The site on this ASCH domain-containing protein from Herbaspirillum posed a problem of mixed chemistry. Aromatic and aliphatic side chains lay among lysines, an arginine and a glutamate, so a binder had to cover nonpolar surface without stranding charges away from water or a partner.

The target sequence was: MSILVLNLKRIYFDSIRIGTKGEEYRLCTPYWQKRLAGRDYDAIEIRLGYPANHELEKIMLFAWHGYRRTKLTHPHFGPEEVEVYAIDLSERLS

The starting minibinder, 92 residues long, was: MSEIRRRAYRAAKRLIRAVERIEDSGPRLLEDPEVREVMEIMEDLANEKGSFEIPLREINDLKYDMLDILSKGEGASRKLEKLRRDMFPELQ

Here is the predicted structure of the unmutated complex.
């Protein structure tokens, strides 16, 4: 079983929990390329910080449906678009 | 490249040096004062104003990967070096 683990701050964790957006963005870097490209995970585990295993309320499980590449602009990066991976979080399992 | 990203790179290099000095001395890397200081720097960087931004999410990811490597202890300096290269390919 292979699981993609993402440790998030409360703000991001909470917005995923309430379901207002179905994607998680990361920059297209070699780090993320190695973790995403060609990988066929069984699930995605979203964690609030670094919880203990018994803190189940701080852990969400999502089905792995892959990712897409897209471009966005952000003031921090200047006026130019940057490429991001958009990880699909549309189907929560638990 | 952002200033926060450059600061994280320098912190990663400092962490690697600290771990290389001590990793053969015992299993408690997270108790070393220099390691703890670097991890506090990483916490500060991950909580920098504007923490909703994608670059700060990347720093947060790095911080947690560092914590995982340090807590397991085995091969820590080698794993941290690989993490640094993967996260900062433009910097050597």
């Amino acid at each position: 079983m292979s699981i993609l683990v993402l440790n998030l701050k409360r703000i991001y964790f909470d917005s995923i929990r309430i379901g207002t957006k179905g994607e998680e963005y990361r920059l297209c870097t070699p780090y993320w390329q190695k973790r995403l490209a060609g990988r066929d995970y069984d699930a995605i585990e979203i964690r609030l910080g670094y919880p203990a295993n018994h803190e189940l309320e701080k852990i969400m499980l999502f089905a792995w449906h892959g990712y897409r590449r897209t471009k966005l602009t952000h003031p921090h990066f200047g006026p130019e678009e940057v490429e991001v991976y958009a990880i699909d979080l549309s189907e929560r399992l638990s | 490249m952002s200033e926060i990203r450059r600061r994280a790179y320098r912190a990663a290099k400092r962490l690697i040096r600290a771990v290389e000095r001590i990793e053969d001395s015992g299993p408690r890397l997270l108790e070393d004062p220099e390691v703890r200081e670097v991890m506090e720097i990483m916490e500060d960087l991950a909580n920098e104003k504007g923490s909703f931004e994608i670059p700060l999410r990347e720093i947060n990811d790095l911080k947690y990967d560092m914590l995982d490597i340090l807590s397991k202890g085995e091969g820590a300096s080698r794993k941290l070096e690989k993490l640094r290269r993967d996260m900062f390919p433009e910097l050597q």

Every structure and every effect on binding described here came from computation, with no experiment behind it. Each round edited the best design so far.

Round 1 changed aspartate 65 to threonine in the binder's third helix. The starting design had no reliable placement on the target, so Asp65 had no assignable partners. The variant came out behind in the prediction and was dropped. It could not be placed reliably either, leaving no contacts to explain the result.

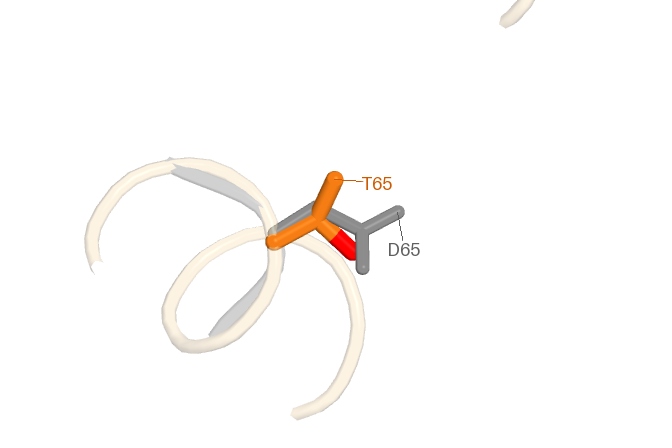
Aspartate 65 to threonine, with the old binder laid onto the new pose, the old side chain gray and the new one orange; target residues are blue in close-ups, but none is near enough here. The close-ups each come from a single predicted structure, whose polar contacts are dashed; some don't hold up in repeat predictions, and the text doesn't count them.

Round 2 changed arginine 57 to lysine in the same helix, again with no known partners for the old residue. The edit was computed to be unfavorable and was set aside. The placement remained uncertain, so the comparison said little about the chemistry of this position.

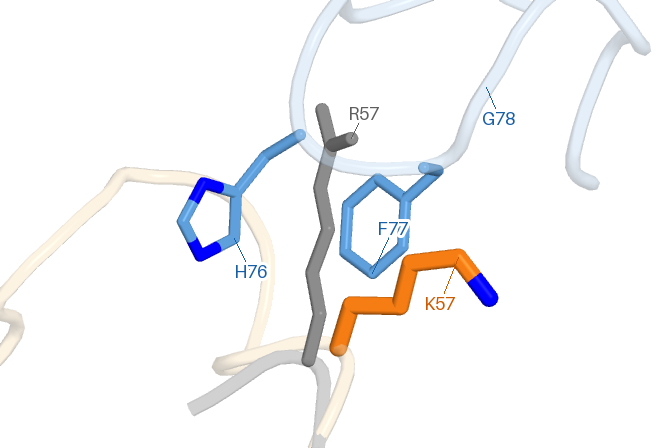
Arginine 57 to lysine, with the old binder laid onto the new pose near target His76, Phe77 and Gly78.

Round 3 combined phenylalanine 52 to serine, in a binder loop, with arginine 57 to lysine. Neither old residue had dependable contacts. The pair came out ahead in the prediction, and both edits were carried forward. The binder now had a defined placement, with Ser52 against target His76. Lys57 lay against target Tyr12 and formed a salt bridge with Glu24, though close to the positive Arg26. Since lysine alone had not helped, the serine appeared necessary, by itself or in combination. Removing a bulky ring may have let the loop settle against the target.

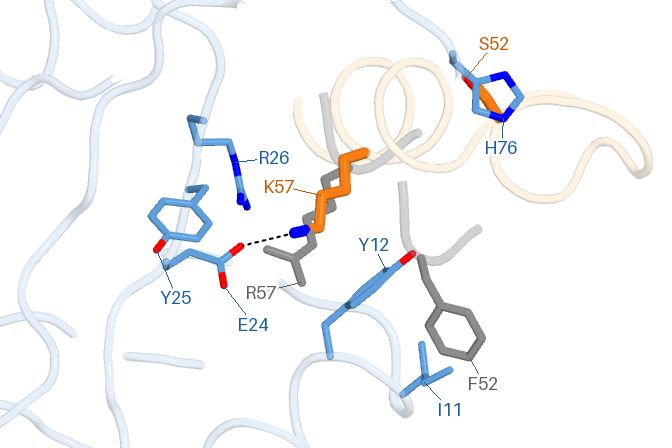
Phenylalanine 52 to serine and arginine 57 to lysine, with target Tyr12, Glu24, Arg26 and His76 among the residues drawn.

Round 4 changed leucine 83 to histidine in the fourth helix, where the leucine rested on target Tyr31. The prediction was essentially unchanged, and leucine stayed. His83 made no persistent contact and the binder adopted a different pose, which made the value of the original contact hard to judge.

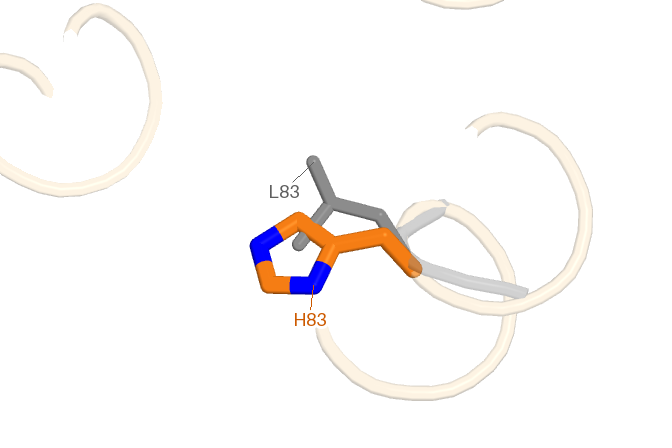
Leucine 83 to histidine, with the old binder laid onto the new pose and no target residue near enough to draw.

Round 5 changed proline 55 to tyrosine near the start of the third helix. The proline had no lasting contact with the target. The modelled interaction got much stronger, and the edit was kept. Tyr55 lay against target Leu27, while binder Ser52 gained contact with target Phe77, and binder Ile54 with target Tyr25 and Arg26. The ring probably helped by covering nonpolar surface, and releasing proline's backbone constraint may have seated its neighbors better.

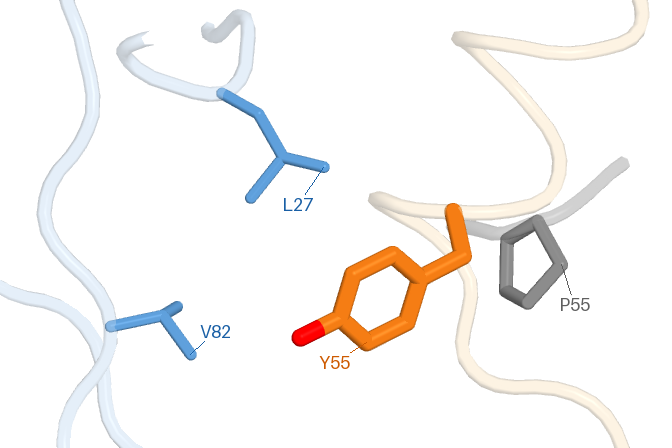
Proline 55 to tyrosine, beside target Leu27 and Val82.

Round 6 changed isoleucine 54 to arginine and leucine 67 to tyrosine, both in the third helix. Ile54 had nestled among target Tyr25, Arg26, Leu27 and Val84, and Leu67 had touched target Tyr50. The variant fell far behind in the prediction and was discarded. It no longer had a reliable placement. A positive charge in a largely nonpolar patch beside target Arg26 was a plausible cause, but its effect could not be separated from the tyrosine's.

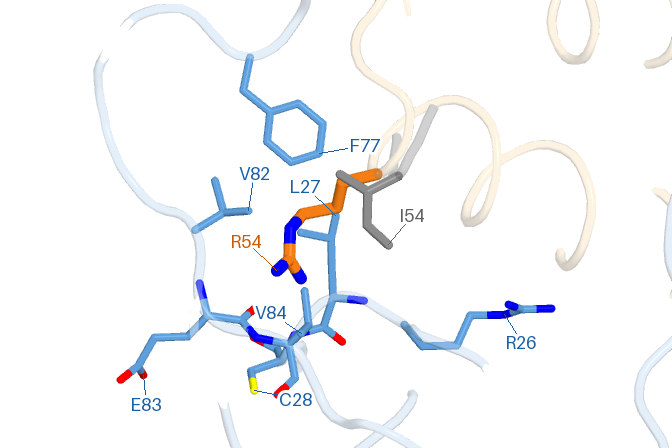
Isoleucine 54 to arginine, with the variant laid onto the earlier pose near target Arg26, Leu27, Phe77 and Val84.

Round 7 changed glutamate 58 to valine, at a third-helix position that only grazed target Leu27 and Thr29. The edit was predicted to weaken binding greatly and was not kept. Yet Val58 packed against target Leu27, and binder Asp61 gained packing with target Trp32. These contacts did not explain the loss, although valine's poor fit to helices may have contributed.

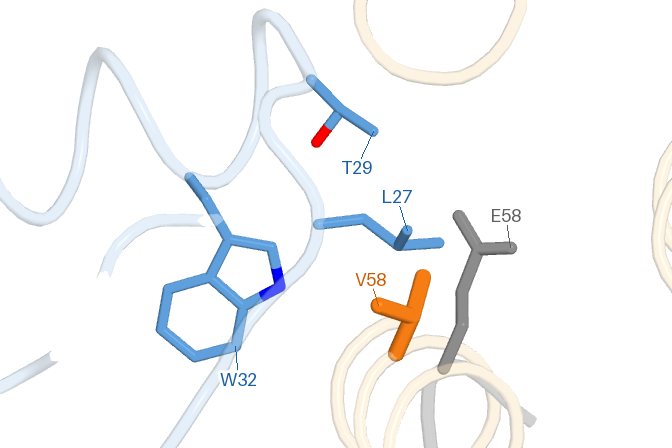
Glutamate 58 to valine, near target Leu27, Thr29 and Trp32.

Round 8 changed isoleucine 54 to phenylalanine and tyrosine 64 to valine. Ile54 occupied the patch around target Leu27, while Tyr64, farther along the helix, covered target Asn7, Gly49 and Tyr50. The modelled interaction got weaker, so both edits were dropped. Phe54 kept target Tyr25 and Leu27 but traded Arg26 and Val84 for Leu72, His74 and Phe77. Val64 no longer reached target Gly49, and binder Asp68 lost its hydrogen bond to target Tyr50. Either change in size could have disturbed the fit.

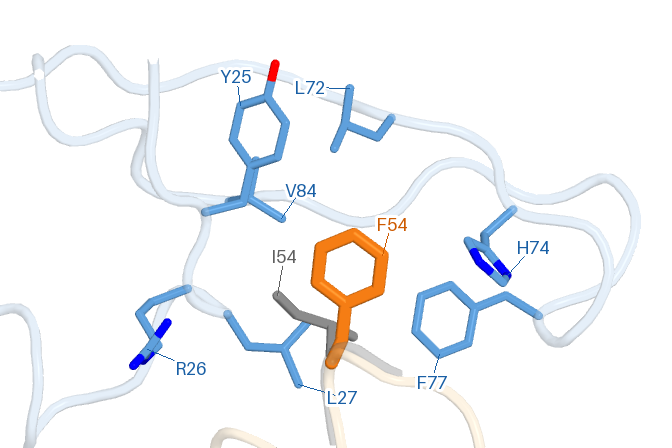
Isoleucine 54 to phenylalanine, among target Tyr25, Arg26, Leu27, Leu72, His74, Phe77 and Val84.

Round 9 changed aspartate 61 to histidine in the middle of the third helix. Asp61 had lain against target Arg26, forming a salt bridge with it and a hydrogen bond with Trp32. The edit was computed to be strongly unfavorable, and aspartate stayed. His61 hydrogen-bonded to target Tyr31 and touched both Tyr31 and Trp32, but left Arg26, and several contacts elsewhere disappeared. A mostly neutral ring apparently could not replace a carboxylate beside the arginine.

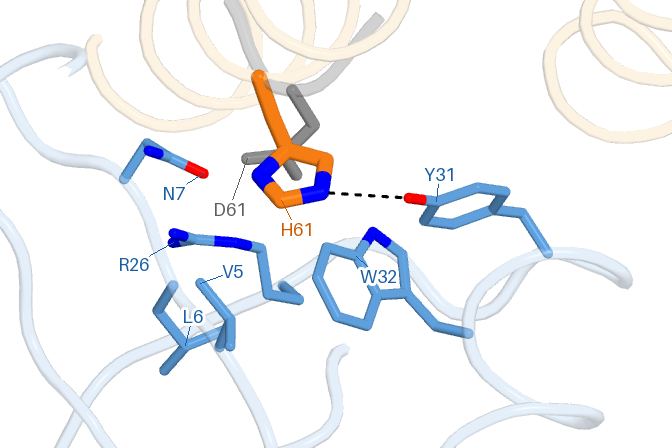
Aspartate 61 to histidine, near target Asn7, Arg26, Tyr31 and Trp32.

Round 10 changed aspartate 68 to threonine, late in the third helix, where the aspartate both touched and hydrogen-bonded to target Tyr50. This variant came out behind in the prediction and was dropped. Thr68 kept the hydrogen bond, but neither it nor binder Leu67 packed against the ring any longer. Looser coverage of Tyr50 or the missing negative charge may have been responsible.

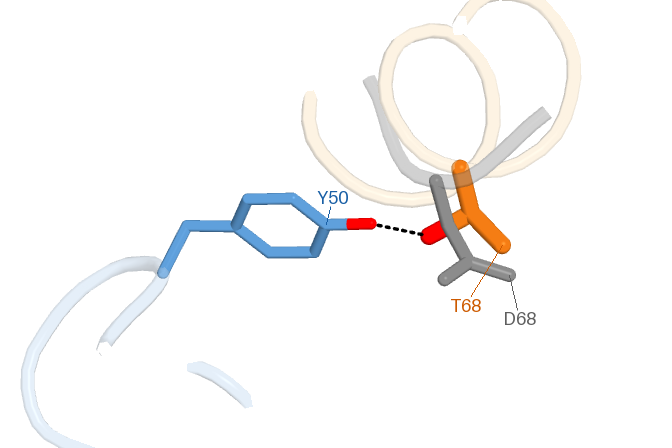
Aspartate 68 to threonine, beside target Tyr50.

Round 11 paired alanine 46 to serine, in the second helix, with aspartate 68 to glutamate. Ala46 had made a backbone hydrogen bond to target Lys9, and Asp68 had engaged target Tyr50. Predicted binding stayed about level, and neither edit was adopted. Each new residue hydrogen-bonded to the same partner as before. Binder Glu43 gained a salt bridge with target Lys9, but binder Lys63 also approached that positive charge, and binder Asp65 lost its bridge to target Arg35. Gains and losses may have cancelled.

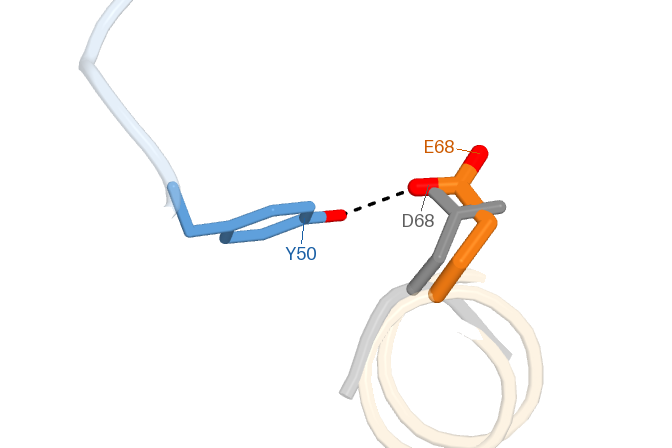
Aspartate 68 to glutamate, beside target Tyr50.

Round 12 changed glutamate 53 to isoleucine and leucine 67 to isoleucine. These third-helix residues had rested on target Tyr12 and Tyr50, respectively. The modelled interaction got much weaker, and the pair was rejected. The pose shifted, with Ile53 now against target His74 and Ile67 still at Tyr50. Losing the Tyr12 contact or adding two beta-branched residues to the helix could have mattered, but neither edit was tested alone.

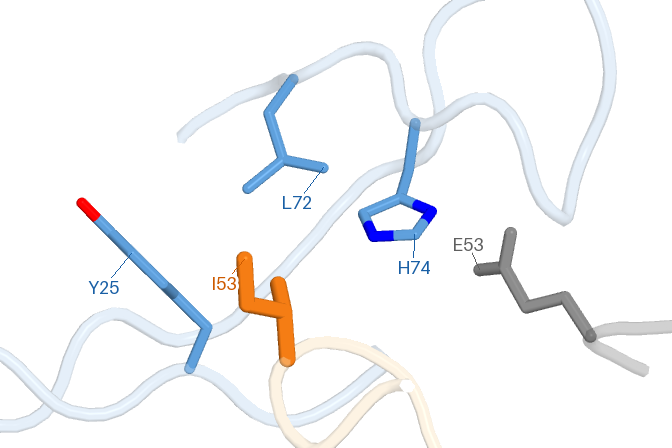
Glutamate 53 to isoleucine, with the old binder laid onto the new pose near target Tyr25, Leu72 and His74.

Round 13 changed lysine 57 to glutamate and serine 71 to arginine, both in the third helix. Lys57 had touched target Tyr12 and bridged to Glu24, close to the positive Lys21 and Arg26, while Ser71 had merely brushed target Tyr50. The pair was predicted to weaken binding and was not retained. Glu57 kept target Tyr12 and bridged to Arg26 instead, and Arg71 lay against target Tyr50. However, binder Asp61 lost its hydrogen bond to target Trp32, and binder Asp65 and Leu67 also lost contacts. The new charge pairing may have come at the expense of the surrounding network, though either edit could have caused this.

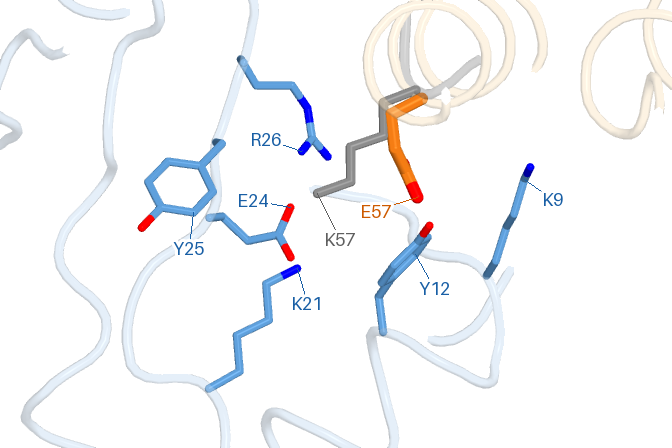
Lysine 57 to glutamate, near target Tyr12, Lys21, Glu24 and Arg26.

Round 14 changed arginine 78 to glutamate in the fourth helix, where the arginine had no regular target partner. The edit was computed to be favorable and became part of the best design so far. Glu78 had no regular partner either, so direct contacts did not explain the gain. A more negative binder may have suited the site's lysines and arginines at long range.

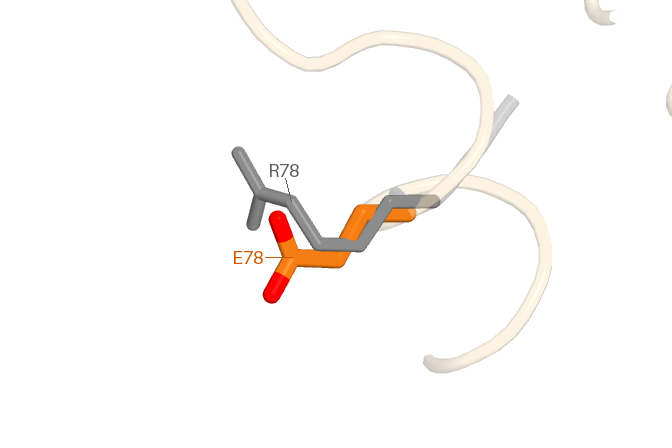
Arginine 78 to glutamate, with no target residue near enough to draw.

Round 15 changed aspartate 61 to alanine, at the position that linked target Arg26 and Trp32. The variant came out far behind in the prediction and was discarded. Ala61 only skimmed target Arg26, Tyr31 and Trp32. Binder Glu58 picked up a hydrogen bond to Trp32, as it had in the histidine variant, without making up the loss. Similar results from a large and a small replacement pointed to the salt bridge with Arg26 as the likely key.

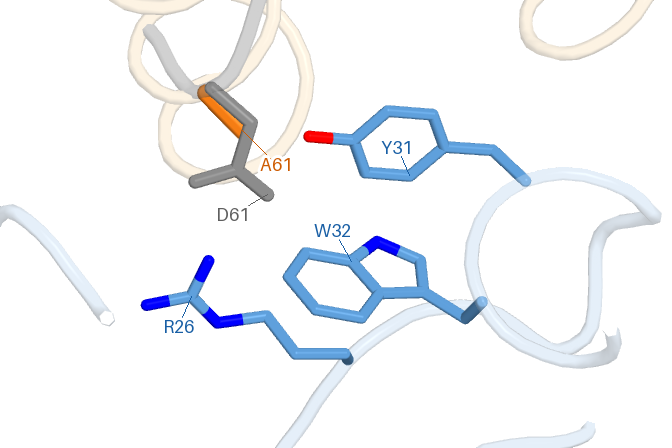
Aspartate 61 to alanine, near target Arg26, Tyr31 and Trp32.

Round 16 changed serine 25 to leucine in the binder's first helix, where the serine made no consistent target contact. The modelled interaction held about steady, and serine stayed. Leu25 also remained off the interface, which probably accounted for the indifference.

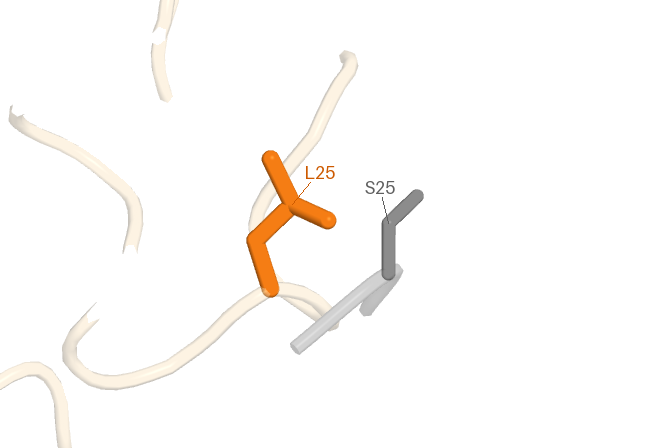
Serine 25 to leucine, with no target residue near enough to draw.

The best design overall came from round 14. It carried phenylalanine 52 to serine, proline 55 to tyrosine, arginine 57 to lysine and arginine 78 to glutamate, and it finished far ahead of the start in the prediction, with a confidently modelled interface.

Its sequence was: MSEIRRRAYRAAKRLIRAVERIEDSGPRLLEDPEVREVMEIMEDLANEKGSSEIYLKEINDLKYDMLDILSKGEGASEKLEKLRRDMFPELQ

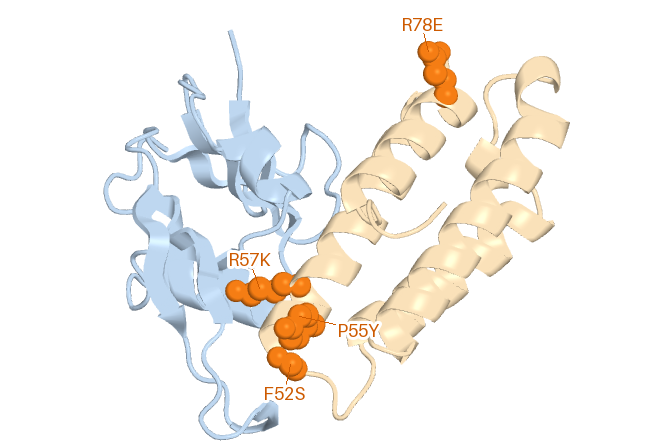
The whole final complex, with the target pale blue, the binder pale orange and the side chains that differ from the start as orange spheres.

The predictions favored an interface carried by the binder's third helix. At its start, they favored a small serine at loop position 52, with nonpolar Ile54 and aromatic Tyr55 around target Leu27. In the middle, the clearest preference was for a carboxylate at 61, facing target Arg26 and Trp32, accompanied by Glu53 at target Tyr12 and Lys57 at target Glu24. Farther along, Tyr64, Leu67 and an acidic residue at 68 surrounded target Tyr50. Support for positions 52, 53, 54, 57, 64 and 67 was less direct because it came from paired edits. Glutamate was also preferred to valine at 58 and to arginine at 78, despite little or no contact. The predictions argued against removing the charge at 61, keeping proline at 55 and, more tentatively, placing a charged or bulkier residue at 54 or adding beta-branched residues to the third helix.